Designing a minibinder against a bacterial tetratricopeptide repeat protein

The surface this binder covered is a mostly helical face of a bacterial tetratricopeptide repeat protein, where leucines and isoleucines lie among lysines, arginines and glutamates. All structures and outcomes here were computed, with each mutation judged from a predicted interface rather than measured.

The target sequence: MLTKNKLKMLEYYEKGLKLYKEMKFKEALKQFRKALEYEPSDGPTRLYIARCIELSKNPPPPDWDGVFTMTTK

The 87-residue starting binder: QSEEERMASIDLSAHIQIVEEKKFSKDAEDSVEIWLETMLDDIELTKRIVRIMLRLVDRLAKEEPSKAAAAKIVKRVLKRFLKRLEQ

The predicted pose of the binder on its target:
């Protein structure tokens, strides 16, 4: 059963994903931040927050396919 | 507790986690700053949240000594950020 907070979190999470796919990483971060306020322990939301921060610092090329690749080298 | 205090507590916890995950690096400070910049569409709310976080960060350092080093870094970033907003 979905709580009221979980439903609100999902609303902002979905908005964040849309912006993320559009490569609007700071705008996406705003939405994921709002999602976190409703569900502070949500793992996927925290993952996208970290990704949005990194992609804001190191933007991918304009032809990016939307797949986040962690590079350790 | 007010809604703003709840928001500040959640944000502070996330900032501490960022600093710890990035091993207290300069990159950690930049990451916290990027987060804070997303709040600038409401500058007055941002100032209020940052002031609350500054109050909470001192309490966190006392209550959880293992987080005191991360708290010091987060506090430095918050003070620097707030000062820029107040100019």
């Amino acid at each position: 059963m979905l709580t009221k907070n979980k439903l609100k979190m999902l609303e902002y999470y979905e908005k964040g994903l849309k912006l993320y796919k559009e490569m609007k990483f700071k705008e996406a971060l705003k939405q994921f931040r709002k999602a976190l306020e409703y569900e502070p322990s949500d793992g996927p939301t925290r993952l996208y927050i970290a990704r949005c921060i990194e992609l804001s610092k190191n933007p991918p090329p304009p032809d990016w396919d939307g797949v986040f690749t962690m590079t350790t080298k | 507790q007010s809604e703003e205090e709840r928001m500040a507590s959640i944000d502070l916890s996330a900032h501490i986690q960022i600093v710890e995950e990035k091993k207290f690096s300069k990159d950690a400070e930049d990451s916290v700053e990027i987060w804070l910049e997303t709040m600038l569409d409401d500058i007055e709310l941002t100032k209020r949240i940052v002031r609350i976080m500054l109050r909470l960060v001192d309490r966190l350092a006392k209550e959880e000594p293992s987080k005191a080093a991360a708290a010091k870094i987060v506090k430095r970033v918050l003070k620097r950020f707030l000062k820029r907003l107040e100019q």

At the start, Ile10 in the binder's first helix rested against target Leu36, Glu37 and Pro40. Its second helix ran across target Leu29, Arg33, Ile49, Ile53 and Lys57.

Round 1 changed serine 31 to leucine and isoleucine 34 to tryptophan in the second helix, and the modelled interaction got weaker. Ser31 had hydrogen-bonded to target Lys57, while Ile34 lay against target Ile53, Ser56 and Lys57. The variant could not be placed reliably, so a lost bond and crowding are only possible explanations.

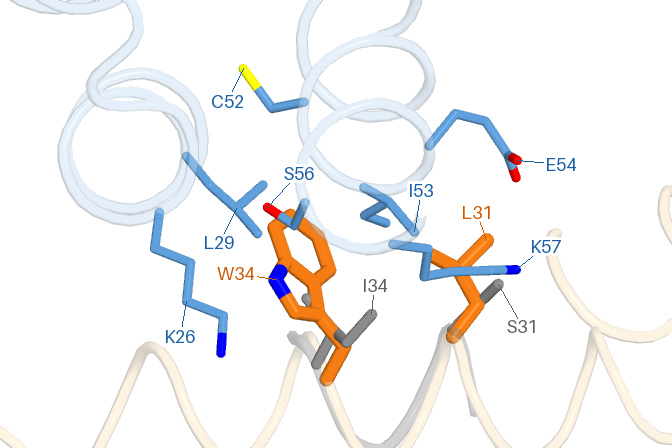
Leu31 and Trp34 overlaid on the earlier pose near target Ile53 and Lys57, with old side chains gray, new ones orange and target residues blue. In every panel, a dashed line is a polar contact in that particular model; some don't hold up in repeat predictions, and the text doesn't count them.

Round 2 tried threonine 38 to serine, which also weakened the modelled interaction. Thr38, in the second helix, had touched target Leu29 and Lys30 and hydrogen-bonded to Arg33. Serine keeps the hydroxyl and loses a methyl group, but no dependable pose emerged to show what mattered.

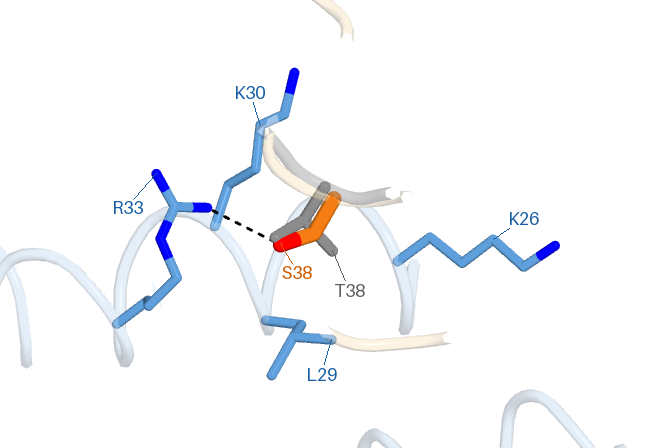
Threonine 38 to serine, beside target Leu29, Lys30 and Arg33.

In round 3, aspartate 41 to methionine made the modelled interaction much weaker. This loop residue had only grazed target Lys30, and the variant's placement was uncertain. A negative charge near that lysine may have mattered more than the slight contact suggested.

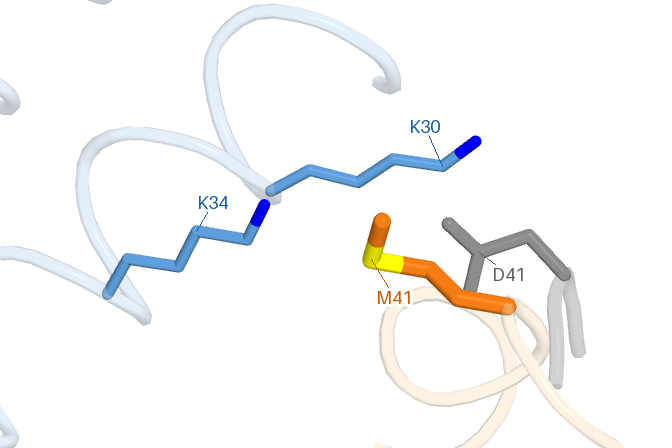
Aspartate 41 to methionine, overlaid on the earlier pose near target Lys30 and Lys34.

Round 4 took tryptophan 35 to tyrosine, and the modelled interaction got stronger. The smaller ring kept the second helix's contacts with target Arg33 and Ile49 and added Leu29 and Ile53. Binder Ile18 also reached target Ile53, although binder Ile34 left target Ser56 and binder Glu37 lost its salt bridge to target Lys26. Tyrosine perhaps let the helices settle better, and it was carried forward.

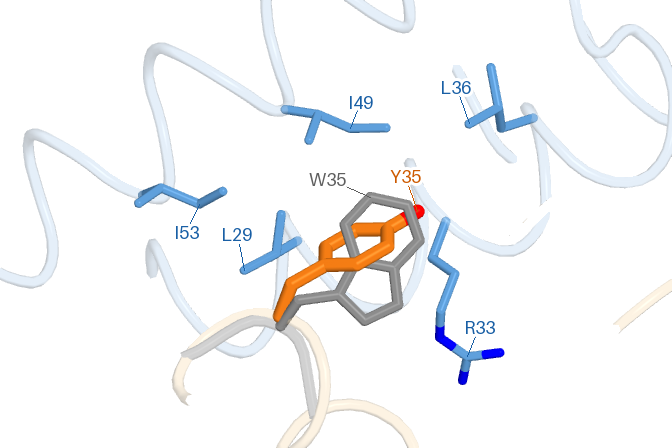
Tryptophan 35 to tyrosine, among target Leu29, Arg33, Ile49 and Ile53.

Aspartate 30 to glutamate, in round 5, strengthened the modelled interaction and was kept. Asp30 had no steady partner, whereas the longer glutamate reached from the second helix to lie against target Lys57. Target Arg33 gained a salt bridge with binder Asp11 and lost its hydrogen bonds with binder Thr38, and Tyr35 left target Leu29. The benefit may therefore have arisen away from the mutation.

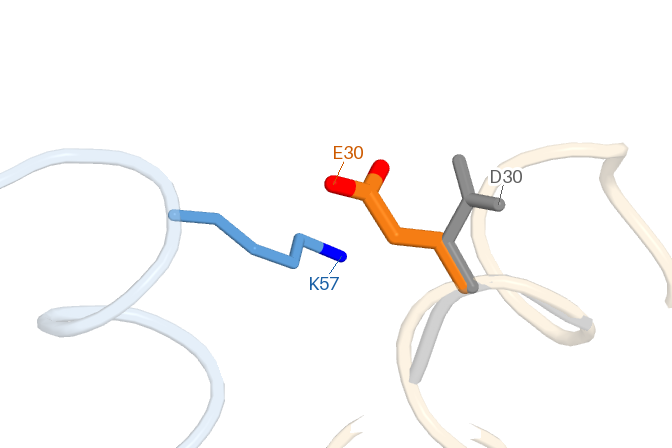
Aspartate 30 to glutamate, next to target Lys57.

Round 6 changed alanine 14 to glutamate and gave a weaker modelled interaction. Ala14, in the first helix, had just brushed target Leu36 and Arg46. Glutamate formed a salt bridge with Arg46, but binder Ser13 lost its hydrogen bond to that arginine. The new pair may not have repaid that loss and the cost of partly burying a charge.

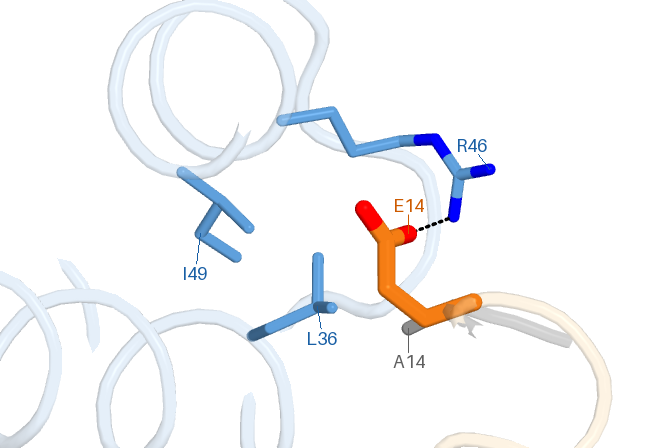
Alanine 14 to glutamate, near target Leu36, Arg46 and Ile49.

With serine 13 to arginine in round 7, the modelled interaction weakened. The hydrogen bond to target Arg46 disappeared and the new arginine found no stable partner, plausibly because like charges repel. Target Arg33 also switched from binder Asp11 back to Thr38.

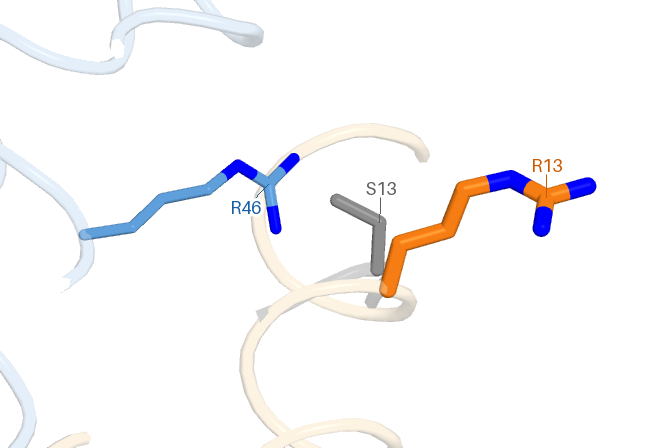
Serine 13 to arginine, beside target Arg46.

Round 8 combined alanine 14 to glutamate with threonine 38 to serine, and the modelled interaction was weaker than in the best design so far. Glu14 touched target Leu36 and again paired with Arg46 as Ser13 lost its bond. Ser38 kept threonine's contacts with target Leu29 and Lys30, which makes the glutamate the likelier cause.

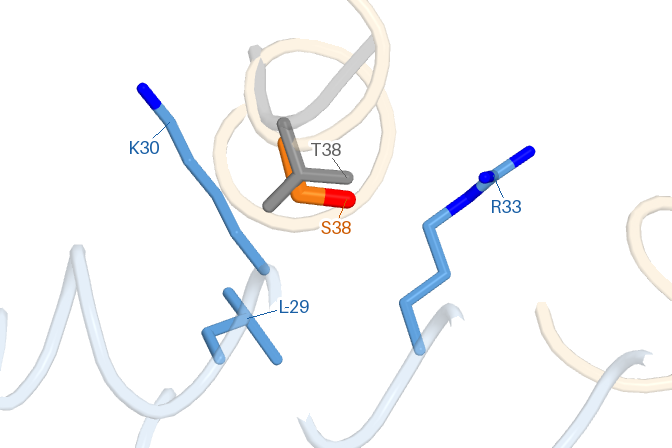
Threonine 38 to serine, with target Leu29, Lys30 and Arg33.

Round 9 changed aspartate 11 to glycine and glutamate 21 to serine, leaving a far weaker modelled interaction and no trustworthy pose. Asp11 had formed a salt bridge with target Arg33, despite sitting near target Glu37, while Glu21 had hardly touched target Ala50. Losing the bridge or loosening the first helix with glycine could explain it, but neither mutation was tested alone.

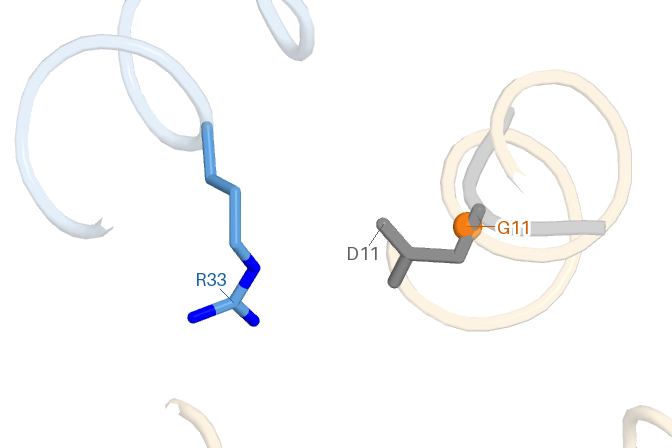
Aspartate 11 to glycine, near target Arg33.

Glutamine 17 to alanine and aspartate 27 to serine came together in round 10, and the modelled interaction weakened sharply. Gln17 in the first helix had hydrogen-bonded to target Arg46, and Asp27 in the second had paired with target Lys57. The variant's position was unclear, but removing a polar anchor from each helix may have been too much.

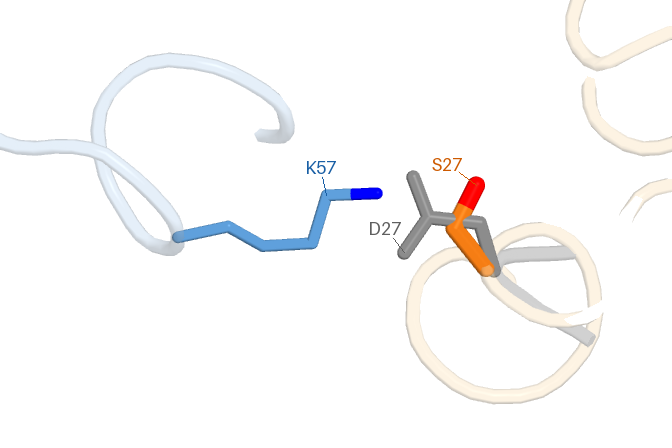
Aspartate 27 to serine, beside target Lys57.

Round 11 paired histidine 15 to alanine with threonine 38 to serine. The modelled interaction got much stronger, and both were carried forward. The contacts did not explain it: neither residue at position 15 steadily touched the target, and Ser38 still lay against target Leu29 and Lys30. Alanine favors helices and may have steadied the first one. It was never tried alone, however, so the gain belongs to the pair.

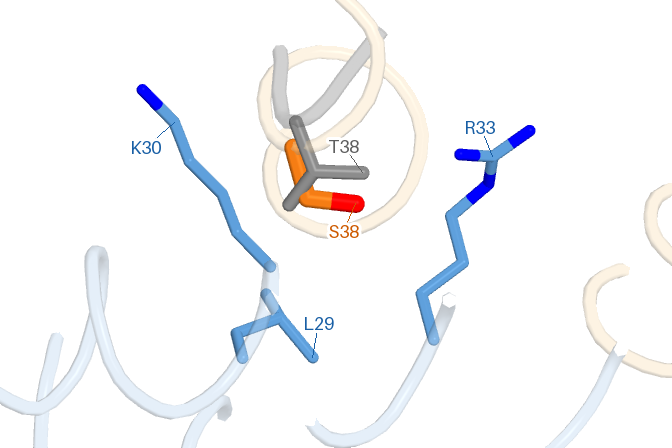
Threonine 38 to serine, facing target Leu29, Lys30 and Arg33.

In round 12, lysine 22 to methionine left the modelled interaction about the same and was not kept. Lys22, in the first helix, had paired with target Glu54 while sitting near the like charge of target Lys57. Methionine only skimmed Lys57, and binder Asp27 lost its bridge to that lysine. Lost attraction and relieved repulsion may have cancelled out.

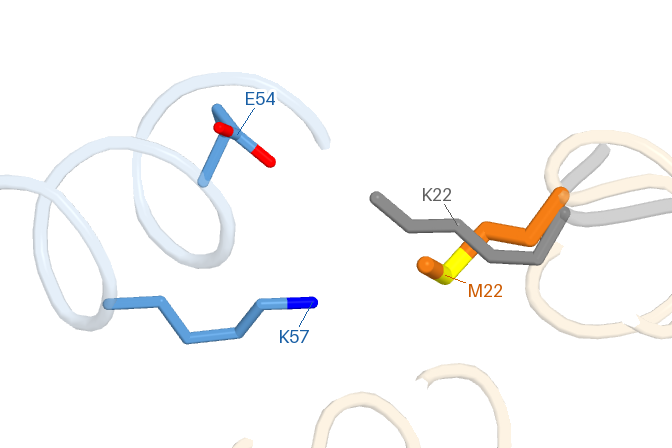
Lysine 22 to methionine, near target Glu54 and Lys57.

Round 13 tried alanine 14 to glutamate with aspartate 27 to serine, and the modelled interaction came out weaker. Glu14 once more took over target Arg46 from Ser13, while Ser27 traded a salt bridge to target Lys57 for a glancing contact. Either mutation could have contributed.

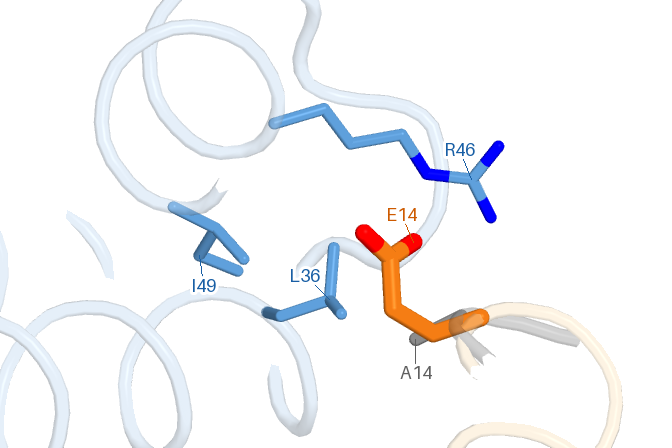
Alanine 14 to glutamate, among target Leu36, Arg46 and Ile49.

Tyrosine 35 to aspartate, in round 14, greatly weakened the modelled interaction. The ring had lain against target Arg33 and Ile49, and without it no reliable pose was found. A short, charged side chain probably could not cover the isoleucine and the arginine's hydrocarbon stem as either aromatic residue had.

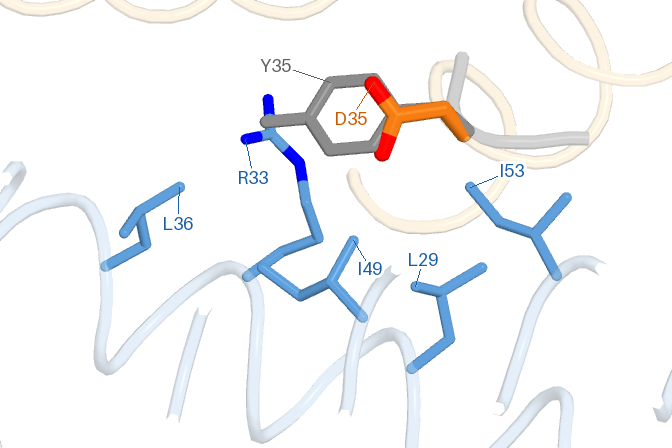
Tyrosine 35 to aspartate, near target Leu29, Arg33, Ile49 and Ile53.

Round 15 returned glutamate 30 to aspartate, with essentially no change in the modelled interaction. The contact with target Lys57 vanished, suggesting that it mattered little in this background despite the gain in round 5. Glu30 stayed in the best design so far.

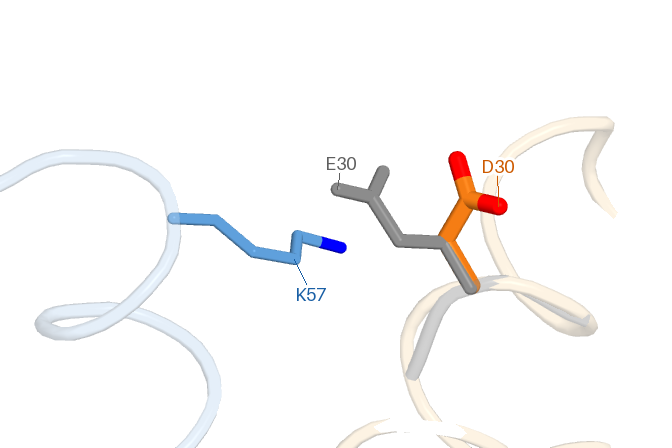
Glutamate 30 to aspartate, beside target Lys57.

Round 16 changed methionine 7 to isoleucine and threonine 46 to alanine, and the modelled interaction grew stronger, so both were kept. Ile7, in the first helix, rested on target Glu37 as methionine had. Binder position 46, in the third helix, had no steady target contact before or after. Binder Asp41 now settled against target Lys30, hinting at a small shift that cannot be assigned to either mutation.

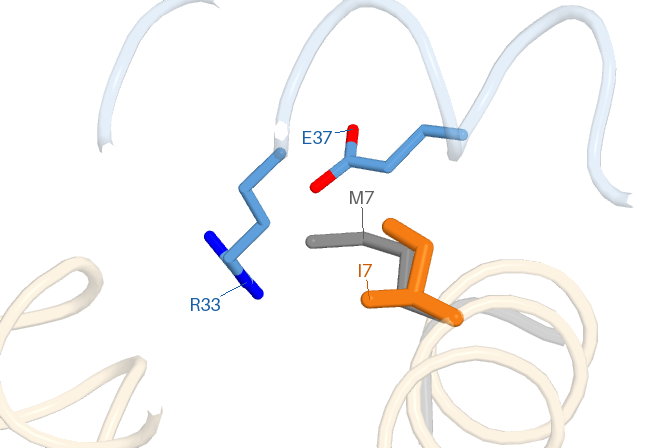
Methionine 7 to isoleucine, near target Arg33 and Glu37.

In round 17, isoleucine 18 to tyrosine weakened the modelled interaction. The ring kept this first-helix position's contact with target Ile53 and added Ile49 and Ala50, but binder Ser13 lost its bond to target Arg46. The extra bulk may have disturbed the polar contacts nearby.

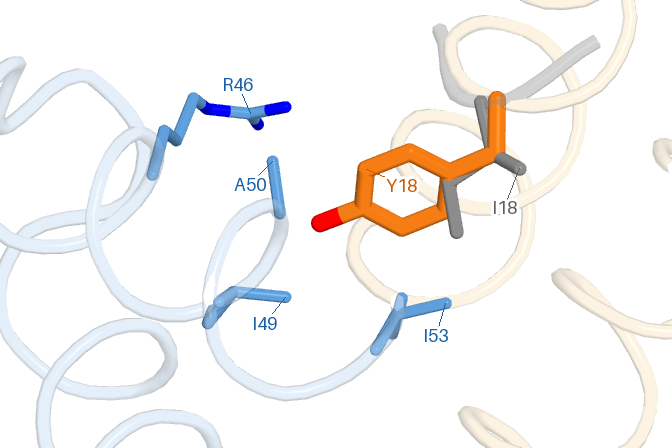
Isoleucine 18 to tyrosine, among target Arg46, Ile49, Ala50 and Ile53.

The best design overall came from round 16, with a far stronger modelled interaction than the starting binder. Its new residues were Ile7, Ala15, Glu30, Tyr35, Ser38 and Ala46, and its interface was predicted with confidence.

The final sequence: QSEEERIASIDLSAAIQIVEEKKFSKDAEESVEIYLESMLDDIELAKRIVRIMLRLVDRLAKEEPSKAAAAKIVKRVLKRFLKRLEQ

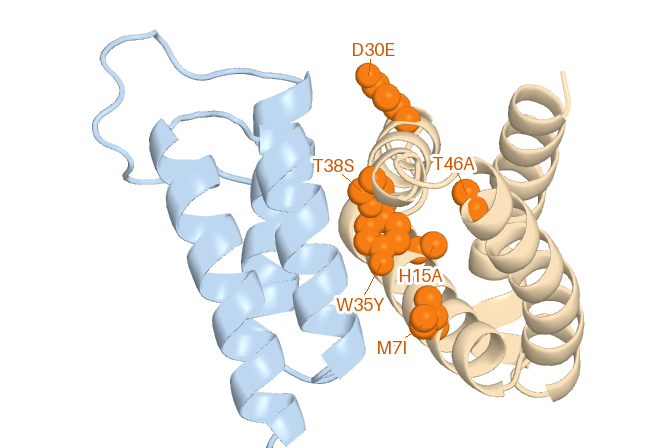
The final complex, with the target pale blue, the binder pale orange and the mutated side chains as orange spheres.

For this target, the predictions favored an aromatic residue at binder position 35, tyrosine over tryptophan, lying across target Arg33 and Ile49. Binder Ile10, Ile18 and Ile34 supplied the surrounding hydrophobic cover for target Leu36 and Ile53. The favored designs also gave the target's positive charges polar or acidic partners: binder Asp11 for Arg33, Ser13 and Gln17 for Arg46, Asp27 and Ser31 for Lys57, and Asp41 for Lys30. Of these, only Ser13 and Asp41 were tested singly. Binder Ala15 with Ser38, and Ile7 with Ala46, were favored as pairs, while positions 22 and 30 showed some tolerance.

The predictions disfavored aspartate at binder position 35, methionine at 41, arginine at 13, glutamate at 14, tyrosine at 18, and enlarging 31 and 34 together. Every variant seen to lose the bond between binder Ser13 and target Arg46 had a weaker modelled interaction, even when it gained a salt bridge or more packing.